Reshaping a nanobody against the SIRV coat protein

The target is the SIRV coat protein: MQTNVPKFTAVAEQVSAVLSQYGITGPNRAIYQGFGLKVARALNRLGGGPALVNMINGLKAYYISAFNANPTVLDAVTDIITGSPTGYVSGGSGHHHHHH

The starting nanobody, numbered sequentially along its chain: QVQLVETGGGLVQAGGSLRLSCAASGSIDSVGLSGWFRQAPGKEREFVATIFRRGPRAYYADSVKGRFTISRDNGKNMVYLQMHSLKPEDTAIYYCAARDPRRAALGFLYLYWGQGTQVTVSS

All structures and outcomes here are model predictions, and none has been tested in an experiment.

We begin in the binder's CDR3 with p.Leu106Ser and p.Tyr110Ala. Leu106 rests on target Ala40 and Arg41, and Tyr110 on target Gln14. If the binder takes on this pair, its engagement will likely be impaired. No reliable pose emerges, perhaps because both smaller side chains give up buried surface. The starting design remains our parent, the best so far.

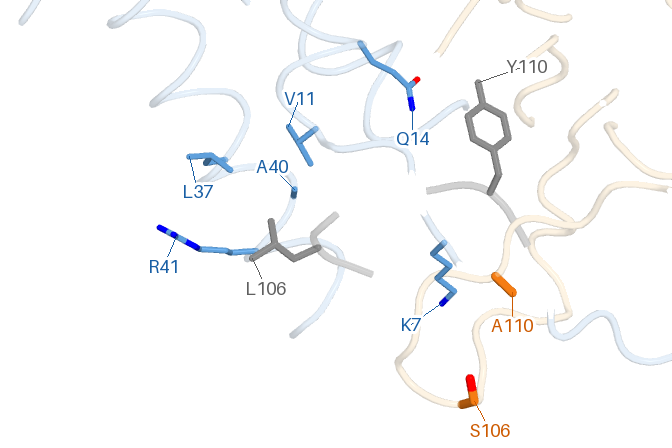
The p.Leu106Ser and p.Tyr110Ala variant on the parent's pose near target Gln14, Ala40 and Arg41, with old side chains gray, new ones orange and target residues blue. Throughout, dashed lines are the polar contacts of just the one model drawn; a bond that most other predictions lack is treated as absent in the text.

Next come p.Ala104Thr, p.Ala105Leu, p.Phe108Gly and p.Leu109Glu. The original CDR3 residues meet target Leu43, Asn44 (faintly), Lys7 and Val11, respectively. The predicted grip loosens. The model cannot place this variant confidently; losing a ring and putting a charge beside a valine are both plausible costs.

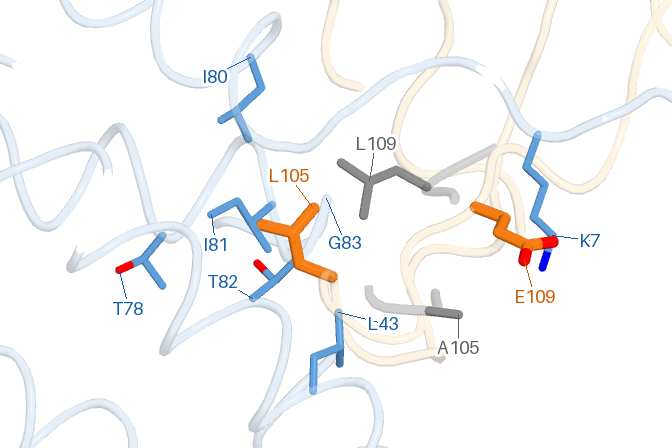
The p.Leu109Glu and p.Ala105Leu replacements on the parent's pose, with target Lys7, Leu43 and Ile81.

Now take p.Phe52Glu with p.Ala105His. Phe52, in CDR2, lies against target Asp79, Ile80 and Gly83, while Ala105 grazes target Asn44. It would seem that these leave predicted affinity lower. The pose is uncertain, but glutamate would plausibly be repelled by the target's aspartate.

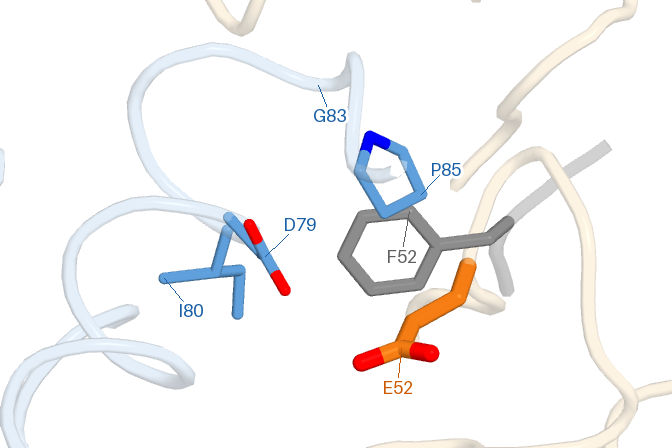
The p.Phe52Glu replacement on the parent's pose, with target Asp79, Ile80 and Gly83.

The same phenylalanine changes in p.Phe52His, alongside p.Arg102Gly, which removes a CDR3 side chain brushing target Gly47. Checked in silico, this looks like a downgrade. Again no pose is dependable. Histidine's ring may be too polar here, though the glycine could also unsettle CDR3.

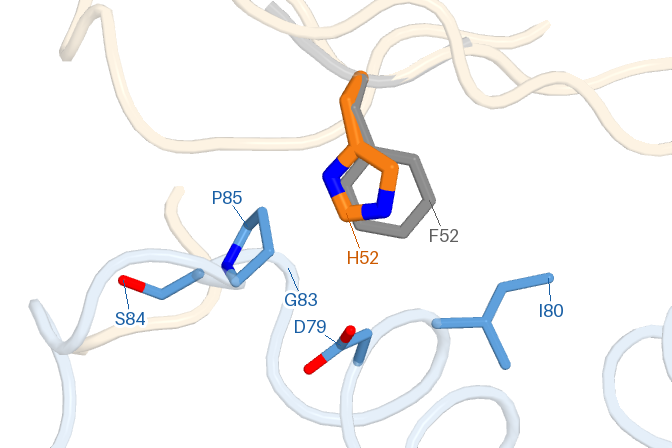
The p.Phe52His replacement on the parent's pose, with target Asp79, Ile80 and Gly83.

Consider p.Arg99Lys and p.Arg102Asn, both in CDR3. Arg99 hydrogen-bonds to the backbone of target Ile80, Ile81 and Thr82; Arg102 skims target Gly47. With these replacements, engagement will likely be enhanced, and this becomes the parent. Lys99 makes only light contact and Asn102 nothing lasting, but the binder shifts. Its Tyr110 gains a hydrogen bond to target Gln14, although packing on target Phe8 and Ala40 is lost and binder Glu46 nears the like-charged target Glu13. The benefit may lie in the overall seating.

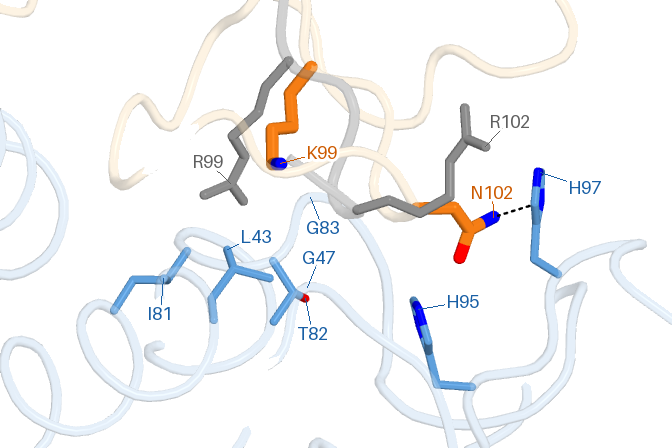
The p.Arg99Lys and p.Arg102Asn replacements, with target Gly47, Ile81 and Thr82.

We turn to p.Arg54Lys in CDR2 and p.Arg103Ser in CDR3, where neither arginine has a lasting target contact. The modelled grip loosens. The pose moves, Lys54 stays free and Ser103 just reaches target Gly47. These contacts do not explain the decline.

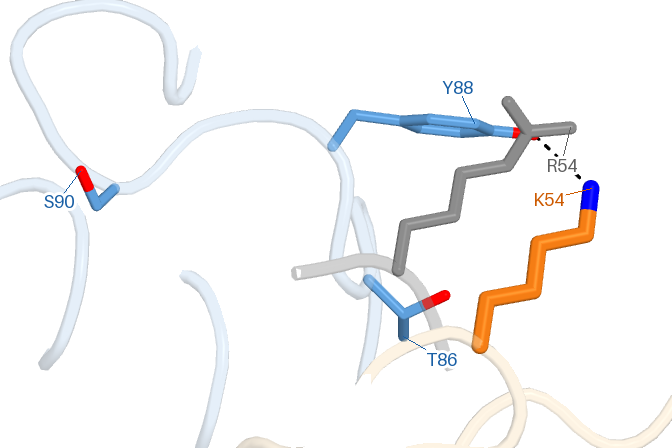
The p.Arg54Lys replacement, with target Thr86, Tyr88 and Ser90.

Next are p.Leu33Thr and p.Tyr59Met. Leu33, in CDR1, covers target Ile80 and Gly83; Tyr59, in CDR2, spans target Ala17, Val18, Gln21 and Ile80. Predicted affinity would seem to end up much lower. No convincing pose is found, possibly because both replacements thin the cover over target Ile80.

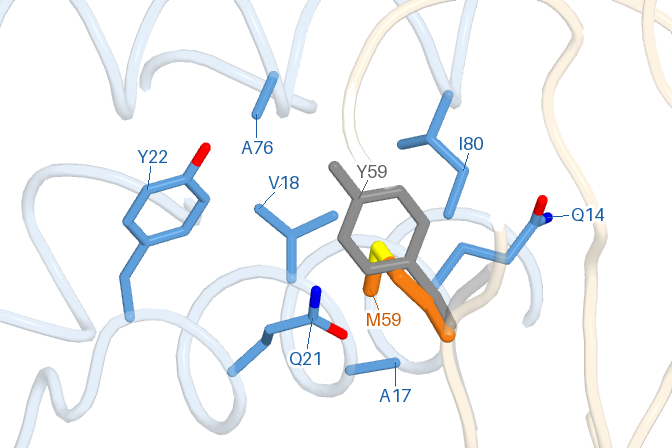
The p.Tyr59Met replacement on the parent's pose, with target Val18, Gln21 and Ile80.

Now p.Arg54Lys returns with p.Gly55Ser, p.Asp100Glu and p.Pro101Arg. Of the old residues, only Pro101 in CDR3 steadily touches the target, at Gly83 and Ser84. In silico, this looks like a major upgrade, and it becomes the parent. Arg101 keeps the Gly83 contact, Glu100 grazes target Thr82, and Lys54 and Ser55 stay free. Nearby, binder Asn102 forms backbone-to-backbone hydrogen bonds with target Gly48 and Thr82, and binder Ala104 meets target Asn44. Removing proline's constraint may let the loop settle, but no single replacement can take the credit.

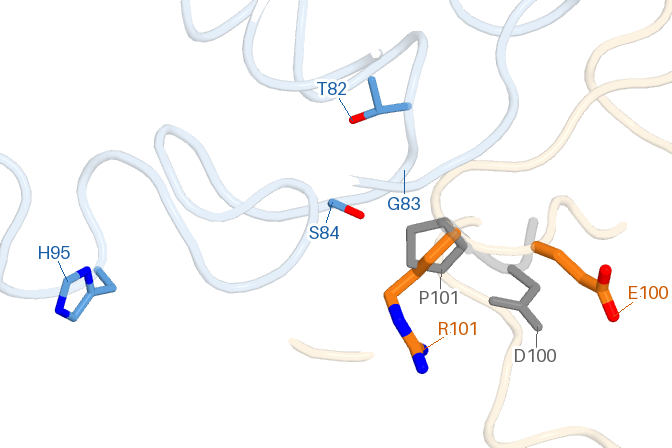
The p.Pro101Arg and p.Asp100Glu replacements, with target Thr82, Gly83 and Ser84.

We then combine p.Arg103Ser with p.Leu111Asp in CDR3. Arg103 brushes target Leu43, and Leu111 has no steady partner. If the binder takes these on, engagement will likely be enhanced, so we carry both forward. Ser103 lightly meets target Leu43 and Thr82, while Asp111 stays free. Binder Ala105 gains packing on target Ala40 and a backbone hydrogen bond to target Asn44, though hydrogen bonds to target Ile81 and Gly48 go. Since p.Arg103Ser also appeared in a poorer variant, context probably matters.

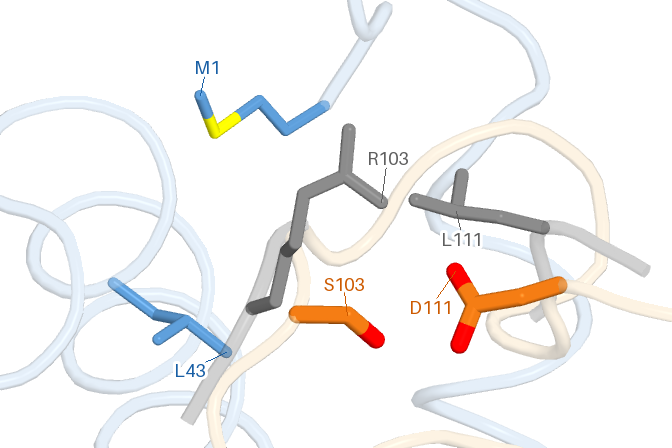
The p.Arg103Ser and p.Leu111Asp replacements, with target Met1 and Leu43.

Take p.Asn102Lys with p.Leu109Phe. Asn102 lies against target Gly48 and bonds to the Thr82 backbone; Leu109 sits on target Val11. The computed grip loosens. Lys102 keeps the backbone bond but leaves Gly48, and Phe109 spreads across target Ala10, Val11, Gln14 and Ile81. The pose shifts and binder Phe108 loses target Ala10, so the larger ring may displace its neighbour.

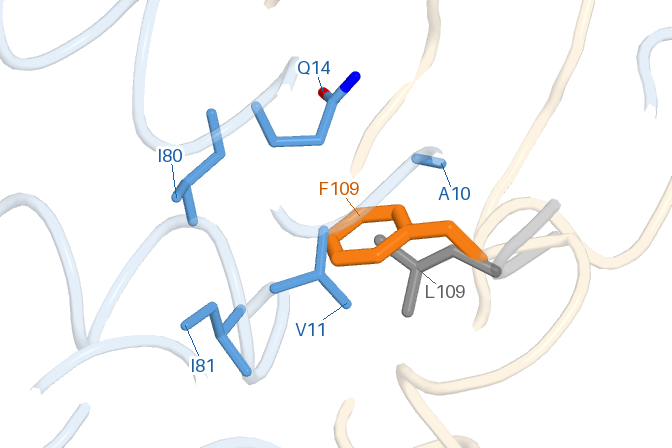
The p.Leu109Phe replacement, with target Ala10, Val11, Gln14 and Ile81.

The next variant carries p.Phe52Leu, p.Gly107Ala, p.Leu109Ile and p.Tyr110Gly. Phe52 now contacts target Asp79, Gly83 and Pro85, Gly107 skims target Pro6 and Lys7, and Leu109 and Tyr110 hold target Val11 and Gln14. It would seem that predicted affinity falls far lower. There is no trustworthy pose; losing two aromatic rings is a possible cause.

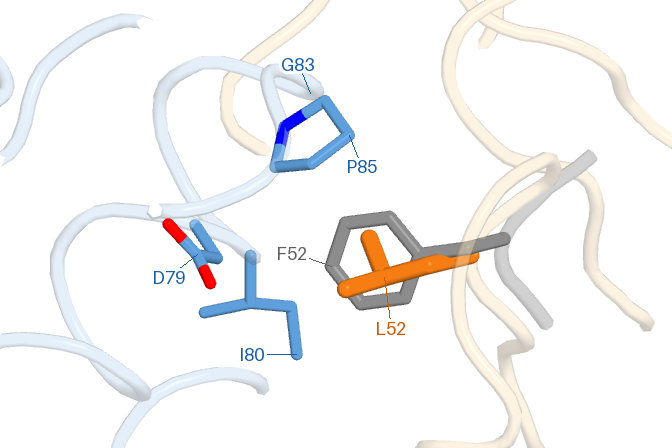
The p.Phe52Leu replacement, with target Asp79, Gly83 and Pro85.

Now we have p.Phe52Trp, p.Tyr59Val, p.Lys99Asn and p.Leu106Trp. Phe52 and Tyr59 occupy the patches we have seen, Lys99 lies along target Thr82 and Gly83, and Leu106 grazes target Lys7 and Asn44. The computed verdict is a severe downgrade. The model settles on no pose. Valine probably cannot span tyrosine's patch, and the tryptophans may be too bulky.

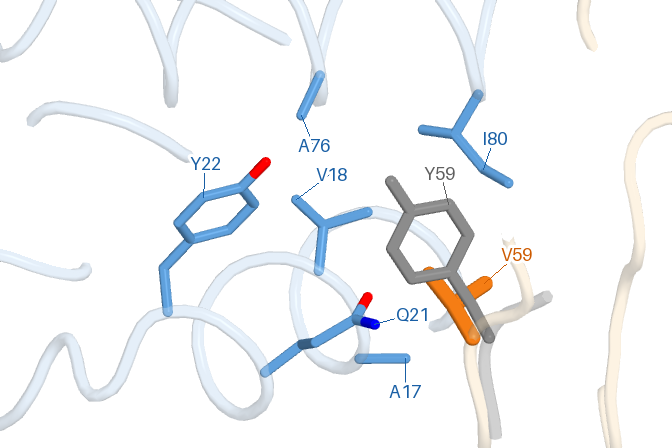
The p.Tyr59Val replacement, with target Ala17, Val18, Gln21 and Ile80.

Consider p.Tyr59Phe with p.Tyr110Glu. Tyr59 covers target Ala17, Val18, Gln21 and Ile80, while Tyr110 both lies against and hydrogen-bonds to target Gln14. With this pair, engagement will likely be greatly impaired. The binder shifts: Phe59 keeps all but Ala17, Glu110 finds no steady partner, and Arg101 leaves target Gly83 and Ser84. Losing the Gln14 contact seems the likelier cause, though Tyr59's hydroxyl may matter too.

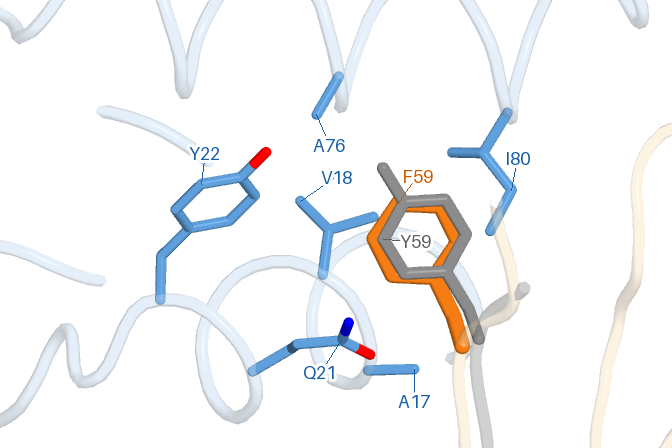
The p.Tyr59Phe replacement, with target Ala17, Val18, Gln21 and Ile80.

Next come p.Gly32Arg in CDR1 and p.Arg57Lys in CDR2. Gly32 just reaches target Gly83, and Arg57 forms a salt bridge with target Asp79. The predicted grip loosens sharply. Arg32 presses against Gly83, but Lys57 only brushes target Tyr22, and the shifted binder loses its Ala105 contacts. Positive charge alone apparently does not secure the bridge, which may need arginine's reach and broad guanidinium group.

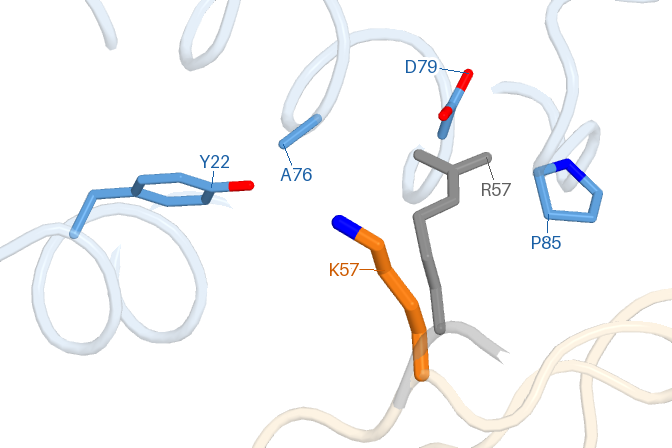
The p.Arg57Lys replacement, with target Tyr22 and Asp79.

We move to p.Gly32Ser, p.Thr50Val, p.Leu109Phe and p.Tyr110Gly. The old residues meet target Gly83 (lightly), Ile80, Val11 and Gln14, respectively. These would seem to leave predicted affinity much lower. Ser32 gains a hydrogen bond to the Gly83 backbone and Val50 stays on Ile80, but Phe109 and Gly110 both lose steady contact, and binder Leu33 leaves Ile80. The new bond probably cannot repay those losses.

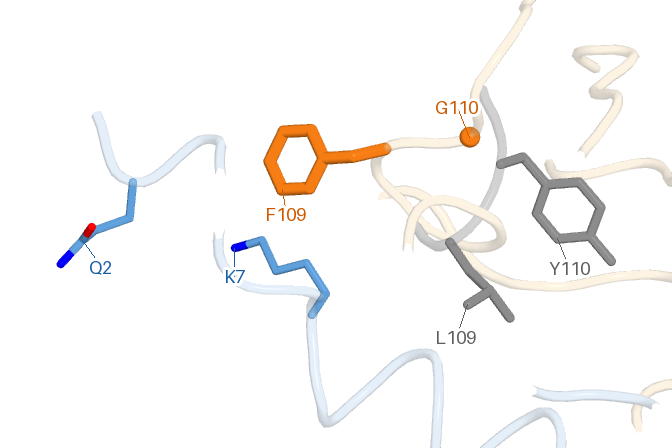
The p.Leu109Phe and p.Tyr110Gly replacements, with the old binder laid onto the new pose and target Gln2 and Lys7 drawn.

Here are p.Arg57Tyr, p.Arg101His, p.Asn102Gln and p.Ala104Pro. Arg57 pairs with target Asp79, Arg101 covers target Gly83 and Ser84, Asn102 holds target Gly48 and Thr82, and Ala104 skims target Leu43 and Asn44. Checked in silico, the set looks like a large downgrade. Gln102 and Pro104 preserve their predecessors' contacts, and His101 hydrogen-bonds to Ser84 and meets target Tyr88. Tyr57, however, turns to the target's histidine tag. Once more, the missing salt bridge is a likely cost.

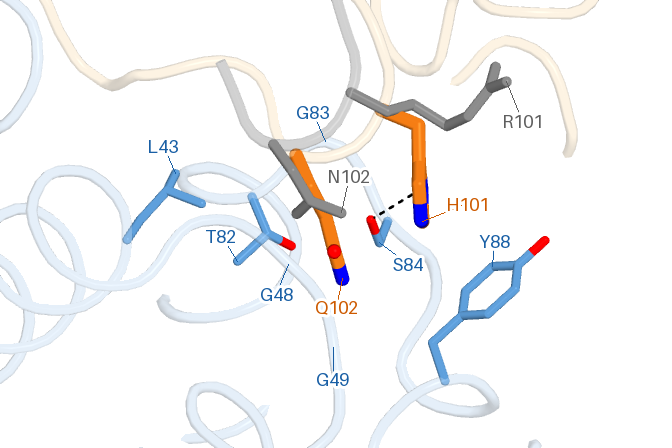
The p.Asn102Gln and p.Arg101His replacements, with target Gly48, Thr82, Ser84 and Tyr88.

Now take p.Thr50Ile and p.Ala58Arg in CDR2. Thr50 rests on target Ile80, and Ala58 grazes target Gln21. If the binder adopts them, engagement will likely be badly impaired. Both contacts persist, and binder Phe52 even gains Ile80, so the contacts offer no explanation.

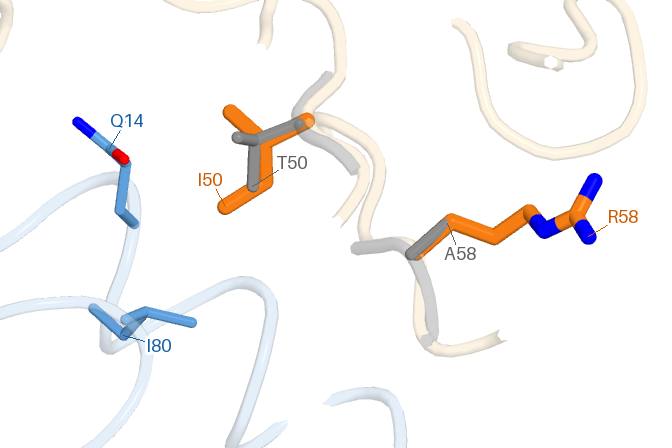
The p.Thr50Ile and p.Ala58Arg replacements, with target Gln14 and Ile80.

We also have p.Phe52Tyr, p.Arg101Gln, p.Leu106Lys and p.Tyr110Trp. Phe52 and Arg101 lie around target Gly83, Leu106 brushes target Lys7 and Asn44, and Tyr110 bonds to target Gln14. The modelled grip loosens greatly. No credible pose appears. The enlarged rings may fit poorly, and Lys106 could be repelled by target Lys7.

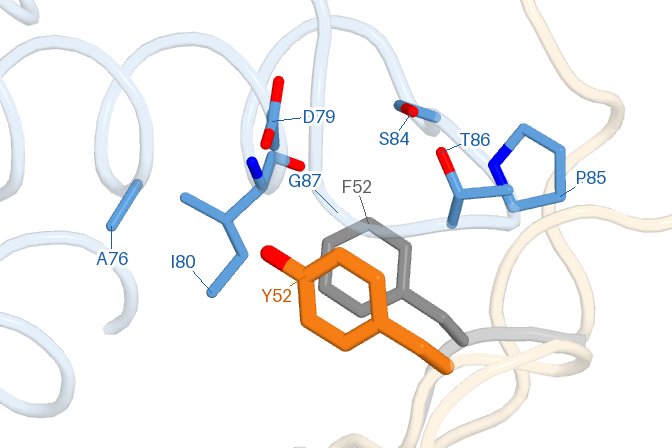
The p.Phe52Tyr replacement, with target Asp79, Ile80 and Pro85.

The best design overall is therefore the parent that gained p.Arg103Ser and p.Leu111Asp, on top of p.Arg54Lys, p.Gly55Ser, p.Arg99Lys, p.Asp100Glu, p.Pro101Arg and p.Arg102Asn. It is predicted to bind far better than the start, with a confidently modelled interface.

Its sequence is: QVQLVETGGGLVQAGGSLRLSCAASGSIDSVGLSGWFRQAPGKEREFVATIFRKSPRAYYADSVKGRFTISRDNGKNMVYLQMHSLKPEDTAIYYCAAKERNSAALGFLYDYWGQGTQVTVSS

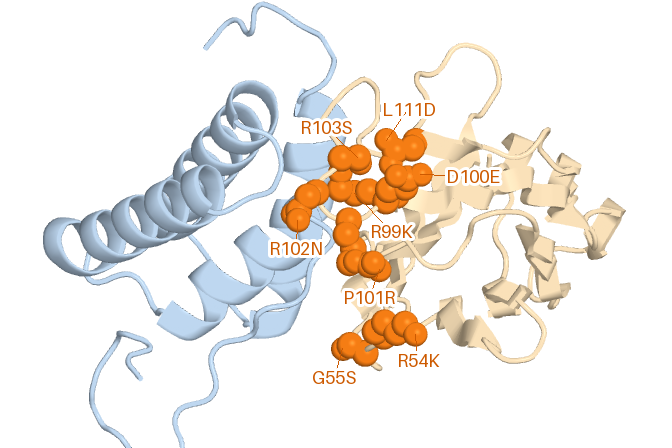
The final complex, with the target pale blue, the binder pale orange and side chains that differ from the start as orange spheres.

So what does this target want? The predictions favor close-fitting cover over its stretch from Asp79 to Pro85, supplied by the binder's Leu33, small Thr50 and Phe52, with Arg57 bridging to target Asp79. They favor tyrosine at binder position 59, across target Ala17, Val18, Gln21 and Ile80, and at 110, for packing and hydrogen bonding with target Gln14. Binder Phe108 and Leu109 provide hydrophobic contact with target Ala10 and Val11, supported by framework Phe37 and Phe47, while framework Asp62 hydrogen-bonds to target Ser20.

The predicted gains all involve reshaping CDR3. In the favored loop, long Lys99 and Arg101 lie beside target Gly83, Asn102 pairs its backbone with target Thr82, and small Ala105 fits against target Ala40 and Asn44.

The predictions argue against disturbing binder positions 52, 57, 59, 109 and 110, even conservatively, although every replacement there came with others and none is individually to blame. Above all, they discourage trading the salt bridge or the aromatic contacts for an extra contact elsewhere.